User: The target is the autoproteolytic subunit of bacterial translesion DNA polymerase V: MPRGGIRPGQGRKPGFGPYGEPTQVIRVPVSRVGEIKAYLQKPKRPFWPSEIEWLGAASLATPAALPLFEGSVPAGFPSPAEDYAEGTLDLNAYLVEHEAATFYVRVTGESMRDAGILSGDLIAVDRALEARHGDIVLAVLDGQLTVKELYQQPDAVRLLPHNPDYAPILIQPGQELQIWGVVKGVVRKLK
The starting design is a 64-residue minibinder: MVEELKKMSDEELEALLIEYPERMFAIMEANGGKVKPNSPDMKELVRLDENSENVYKEMERRAQ

Backbone model:
Amino acid sequence: MPRGGIRPGQGRKPGFGPYGEPTQVIRVPVSRVGEIKAYLQKPKRPFWPSEIEWLGAASLATPAALPLFEGSVPAGFPSPAEDYAEGTLDLNAYLVEHEAATFYVRVTGESMRDAGILSGDLIAVDRALEARHGDIVLAVLDGQLTVKELYQQPDAVRLLPHNPDYAPILIQPGQELQIWGVVKGVVRKLK
Amino acid sequence: MVEELKKMSDEELEALLIEYPERMFAIMEANGGKVKPNSPDMKELVRLDENSENVYKEMERRAQ
Repeated sequence: MPRGGIRPGQGRKPGFGPYGEPTQVIRVPVSRVGEIKAYLQKPKRPFWPSEIEWLGAASLATPAALPLFEGSVPAGFPSPAEDYAEGTLDLNAYLVEHEAATFYVRVTGESMRDAGILSGDLIAVDRALEARHGDIVLAVLDGQLTVKELYQQPDAVRLLPHNPDYAPILIQPGQELQIWGVVKGVVRKLK
Repeated sequence: MVEELKKMSDEELEALLIEYPERMFAIMEANGGKVKPNSPDMKELVRLDENSENVYKEMERRAQ
């Protein structure tokens, strides 16, 4: 560590041992030693591209408007008969803003788990949207597809996972990043 | 390529918007999900992505 000089390590410098990074000595209960050693041997995944399966372009040619029942509608809405007449939802029309620019893919992997995107989920990707800081994007980085949050500031571009087991990806000069679209929604079948 | 798009019907443009992503994903699949930098397939991915964007821009222009 170049800042602030070397701490007195009680007469010992941190080493790089079997972990490839500095270490220090700690005391732990003897009964927990095996558990702790096993935890430390698990590698942190620095980068795992999401597996992406093309499912098809979005299409609104076959409308599927289905009843939408108003269990969550605020008080003061029109009568049930009016709500029923106007209370339909076509899920494709709900998710798809730009039909000609939208397609569906299946995502596998865990890197976006805490954003609510689970392995096996479908995502709707909109190519007409301009990707902005904070958007979840489908991107190709160095020839591999991935789904990540875009961090885009004047001084840095990064691809951020939503899973602490995965490392953020800092985009370096010379890396090839193509943003193929903005993720608009997630669909998960449970049966 | 942009000037040729202006001559196309709306139906032809919509067909291209479907065709381009299908071809892009087909290239990814043919490469086992990993396309080598600076390869002919990478250059084709870039070309298809740019062409798809140009088609969308032309369709937006017509809708204004």
Where does it sit?

Expert: Its second and third helices and the intervening loop cover target strands bearing Trp54, Phe103, Leu145 and Trp180, and target loops bearing Ala100, Ala101, Arg127 and Gly143. All structures and binding effects here are computed, not measured.

User: The first trial is proline 37 to alanine, at a binder loop position with no steady target contact. How should it rank against the start?

Expert: Level in predicted binding. Alanine finds no lasting contact either, so the start remains the incumbent, our best design so far.

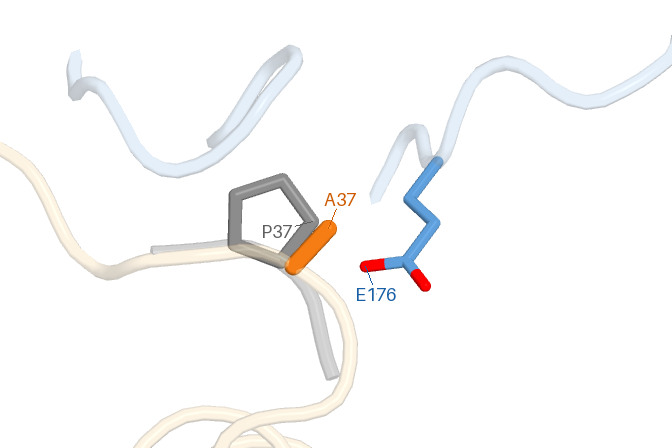
Proline 37 to alanine near target Glu176, with the old side chain gray, the new one orange and the target blue. These views use one predicted model apiece and draw its polar contacts as dashes; some don't hold up in repeat predictions, and the text doesn't count them.

User: Leucine 17 in helix 2 rests against target Ala100. Would isoleucine help or hurt?

Expert: Neither, by prediction, so leucine stays. Isoleucine keeps that contact, probably because it is similarly sized and nonpolar.

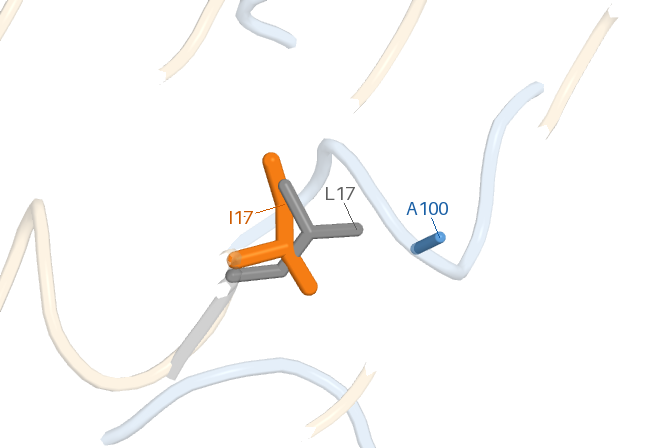
Leucine 17 to isoleucine beside target Ala100, with the old binder laid onto the new pose.

User: Phenylalanine 25 in helix 2 nestles among target Ile52, Trp54, Phe103, Val105, Leu145 and Trp180. If I introduce arginine, does binding go down?

Expert: Yes, predicted binding drops sharply, and the variant cannot be placed reliably. This hydrophobic patch likely suits an aromatic ring far better than a buried charge. Phenylalanine stays.

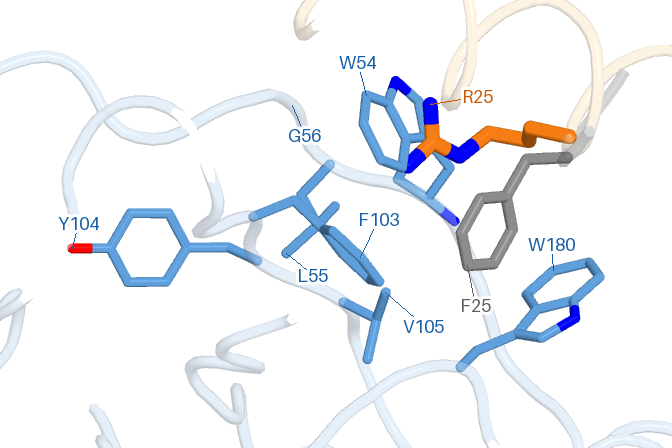
Phenylalanine 25 to arginine, laid onto the earlier pose among target Trp54, Phe103, Val105 and Trp180.

User: Proline 21 in helix 2 touches target Trp54. Is glutamate a good idea or a bad one?

Expert: Bad; modelled binding drops, so proline stays. Glu21 lies against target Arg127 instead, binder Tyr56 gains a hydrogen bond to that arginine, and binder Phe25 loses target Ile52. The new polar contacts may come at the expense of hydrophobic fit.

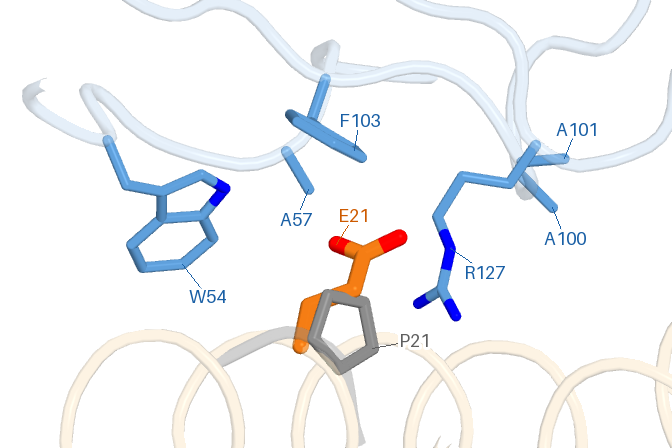
Proline 21 to glutamate near target Trp54, Phe103 and Arg127.

User: Glutamate 22 in helix 2 meets target Trp54, and leucine 45 in helix 3 meets target Trp180. Are glutamate 22 to phenylalanine and leucine 45 to histidine together expected to increase affinity?

Expert: No; a large decrease is expected, with no trustworthy bound arrangement, and neither is kept. Phenylalanine may crowd its neighbor, or histidine may be too polar, but the effects cannot be separated.

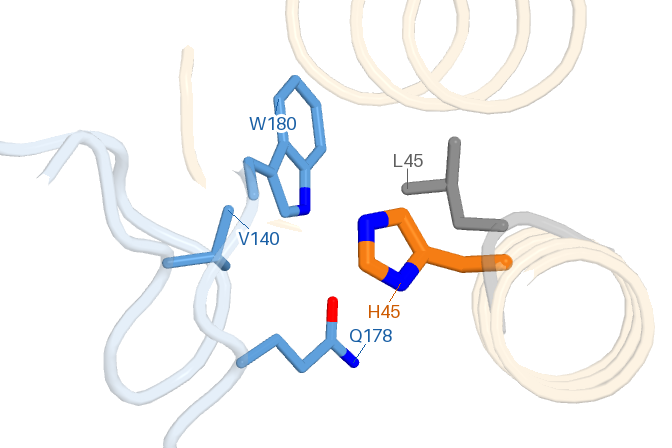
Leucine 45 to histidine near target Val140, Gln178 and Trp180.

User: Serine 52 in helix 3 hydrogen-bonds to target Arg127. How should serine 52 to phenylalanine rank?

Expert: Above the incumbent in predicted binding, so it carries forward. The ring gives up the hydrogen bond and lies against target Ala101 and Arg127. Covering alanine's methyl group and arginine's long side chain is probably worth more.

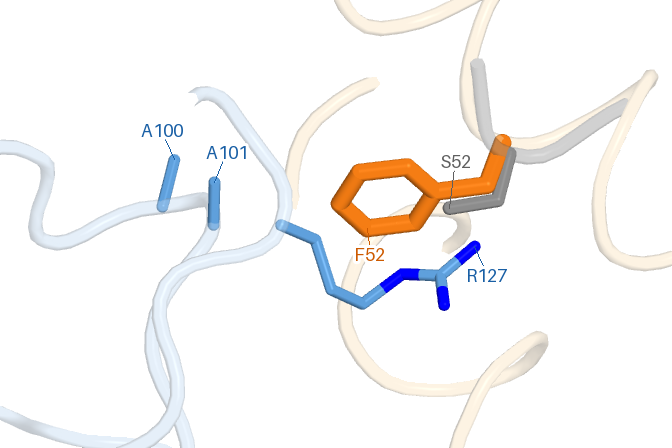
Serine 52 to phenylalanine near target Ala100, Ala101 and Arg127.

User: In helix 2, leucine 17 contacts target Ala100, and methionine 28 contacts target Gln144, Leu145 and Trp180. Would leucine 17 to alanine with methionine 28 to phenylalanine help or hurt?

Expert: Hurt, the prediction says, so both are dropped. Ala17 only grazes target Ala100, while Phe28 trades target Gln144 for Val140 and Gly143. Binder Tyr56 gains target Ala100 and Arg127, and binder Met24 loses that arginine. Lost leucine packing or an awkward ring could be responsible.

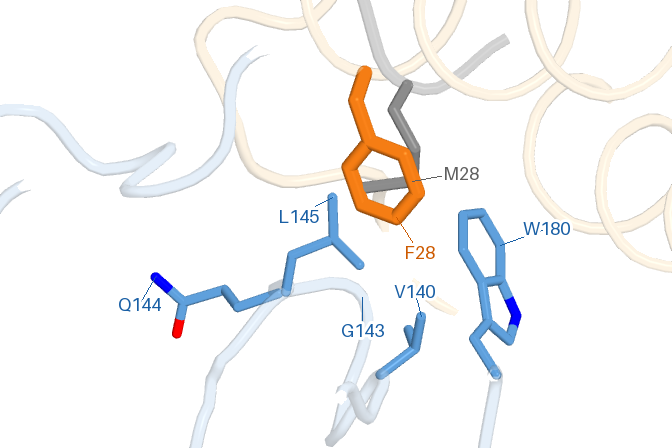
Methionine 28 to phenylalanine among target Val140, Gly143, Leu145 and Trp180.

User: Valine 46 in helix 3 just brushes target Gln178. If I introduce threonine, does binding go down?

Expert: No, it is predicted to hold steady, and the incumbent stays. The new hydroxyl hydrogen-bonds to target Gln178, while binder Met24 loses target Arg127. The bond may only repay the cost of displacing water.

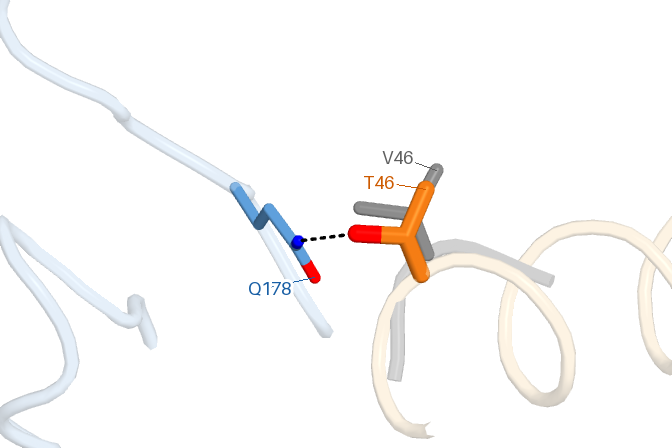
Valine 46 to threonine beside target Gln178.

User: Isoleucine 18 in helix 2 leans on target Ala57. Isoleucine 18 to alanine, together with valine 46 to threonine: good idea or bad?

Expert: Good; predicted affinity rises, and both carry forward. Thr46 again bonds to target Gln178, and Ala18 has no steady contact. Since threonine alone changed little, alanine seems to matter, by itself or in combination. The contacts don't explain why.

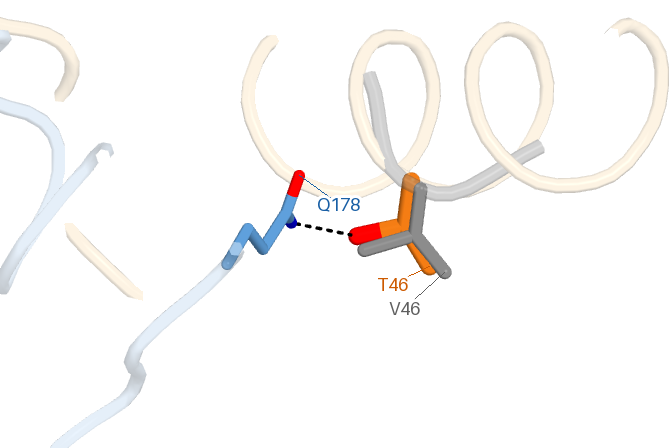
Valine 46 to threonine in the paired variant, beside target Gln178.

User: Alanine 15 in helix 2 makes no regular target contact. Is glutamine expected to increase affinity?

Expert: No; no change is expected, probably because glutamine doesn't engage the target either. Alanine stays.

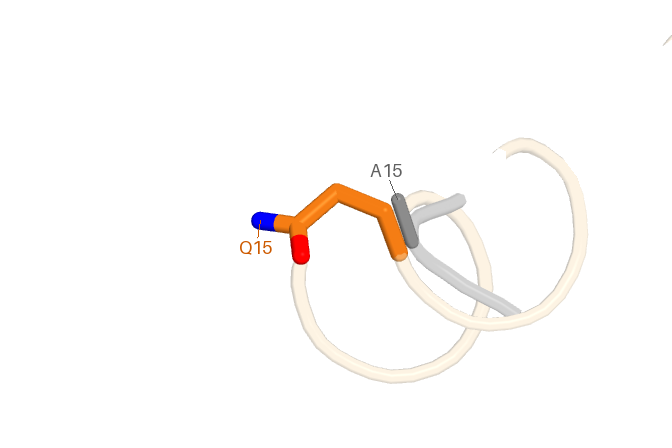
Alanine 15 to glutamine, with no target residue close enough to draw.

User: Take glutamate 14 to lysine in helix 2 with arginine 62 to glutamine in helix 3. Neither original residue touches the target consistently. How should the pair rank?

Expert: Above the incumbent in modelled binding, and both are kept. Lys14 only skims target Ala100, and Gln62 stays clear. Altered charge distribution might contribute, but the contacts offer little explanation, and neither substitution can take the credit alone.

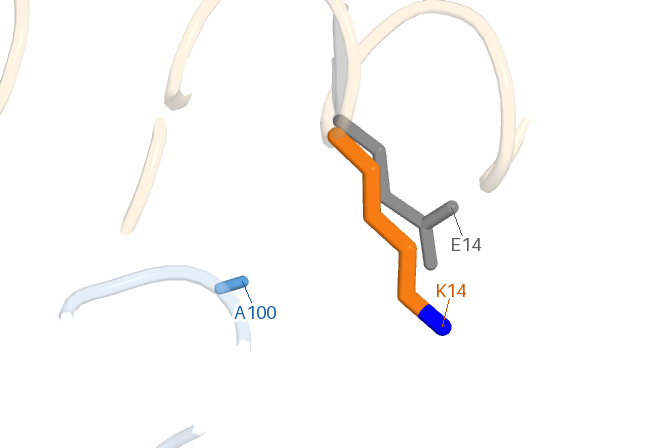
Glutamate 14 to lysine near target Ala100.

User: Methionine 28 touches target Leu145 and Trp180, and leucine 45 shares that tryptophan. Would methionine 28 to phenylalanine with leucine 45 to valine help or hurt?

Expert: Neither, really, as computed, so the incumbent stands. Both keep those contacts, Phe28 adds target Val140 and Gly143, and binder Pro37 reaches target Asp142. The smaller valine may make room for the ring without any net benefit.

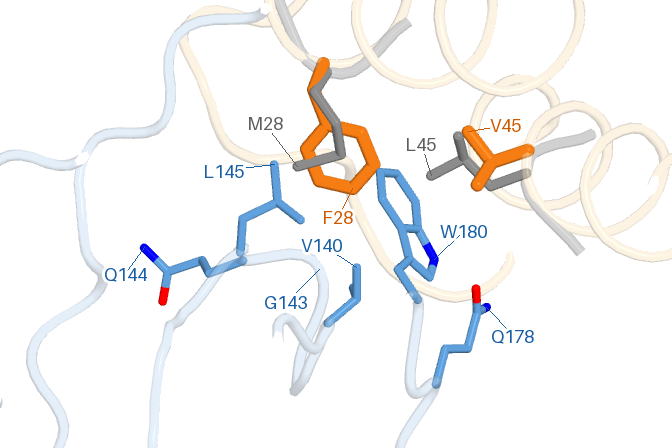
Methionine 28 to phenylalanine and leucine 45 to valine near target Val140, Leu145 and Trp180.

User: If I instead pair methionine 28 to phenylalanine with alanine 15 to glutamine, away from the interface, does binding go down?

Expert: Yes, predicted binding drops, and neither is kept. Gln15 remains unengaged, Phe28 adds target Val140, Gly143 and Gln144, and binder Pro37 again meets target Asp142. Glutamine was neutral earlier, so the ring is the likelier cause, perhaps through crowding while binder Leu45 is present.

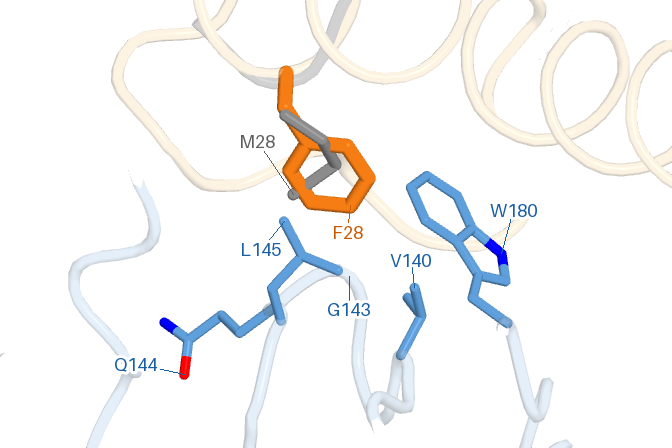
Methionine 28 to phenylalanine among target Val140, Gly143, Gln144, Leu145 and Trp180.

User: Asparagine 38 in the binder's loop hardly reaches target Glu176. Is glycine a good idea or a bad one?

Expert: Neither; modelled binding holds steady, so asparagine stays. Glycine's contact is equally faint, and binder Pro37 picks up target Asp142. The asparagine side chain probably contributes little.

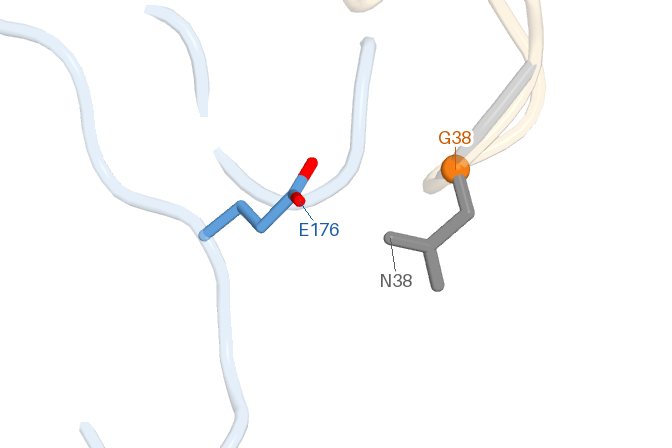
Asparagine 38 to glycine near target Glu176.

User: Glutamate 22 rests on target Trp54, and valine 35 in the loop forms a backbone-to-backbone hydrogen bond with target Gly143. Are glutamate 22 to aspartate and valine 35 to lysine expected to increase affinity?

Expert: No; a large decrease is expected, so both are dropped. Asp22 hydrogen-bonds to target Trp54, and Lys35 keeps the backbone bond while pressing against target Gly143. Binder Met28 adds target Val140 and Gln144, and binder Asn38 gains a backbone hydrogen bond to target Glu176. These gains don't explain the fall, though losing glutamate's packing might contribute.

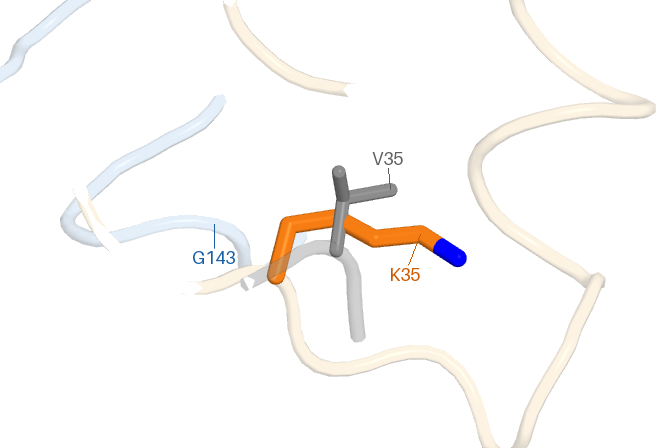
Valine 35 to lysine beside target Gly143.

User: Which design is best overall?

Expert: The incumbent, with this sequence: MVEELKKMSDEELKALLAEYPERMFAIMEANGGKVKPNSPDMKELTRLDENFENVYKEMERQAQ
It carries glutamate 14 to lysine, isoleucine 18 to alanine, valine 46 to threonine, serine 52 to phenylalanine and arginine 62 to glutamine. It is predicted to bind far better than the start, with a confidently modelled interface.

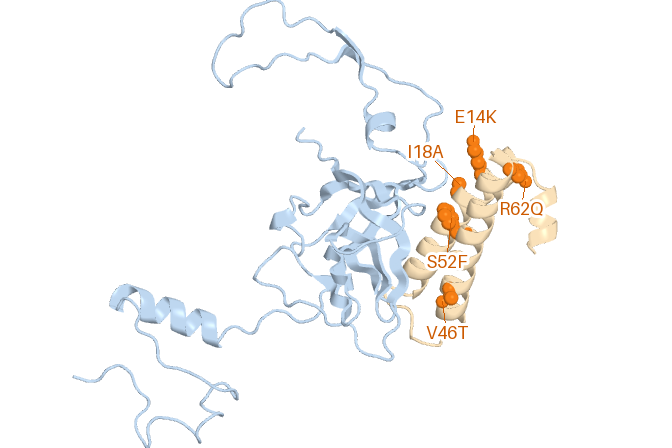
The final complex, with the target pale blue, the binder pale orange and the substituted side chains as orange spheres.

User: What does this target want from a binder?

Expert: The predictions favor a hydrophobic center: aromatic Phe25 on the target's strands, Pro21 against target Trp54 and Phe103, and nonpolar Met24, Met28 and Leu45 around target Trp180. They also favor a ring at binder position 52, over target Ala101 and Arg127, beside binder Asp49's salt bridge to that arginine. Around this, the best design keeps Leu17 on target Ala100, Tyr56 on target Ala101 and Ala128, and Val35's backbone bond to target Gly143. Small Ala18 with polar Thr46, and Lys14 with Gln62, are favored as pairs.

The predictions argue against arginine at binder position 25, glutamate at 21 and, with Leu45 present, phenylalanine at 28. Replacing binder Glu22 calls for caution, although both large losses there also involve a second substitution, histidine at 45 or lysine at 35. Extra contacts alone are no reason to expect tighter binding.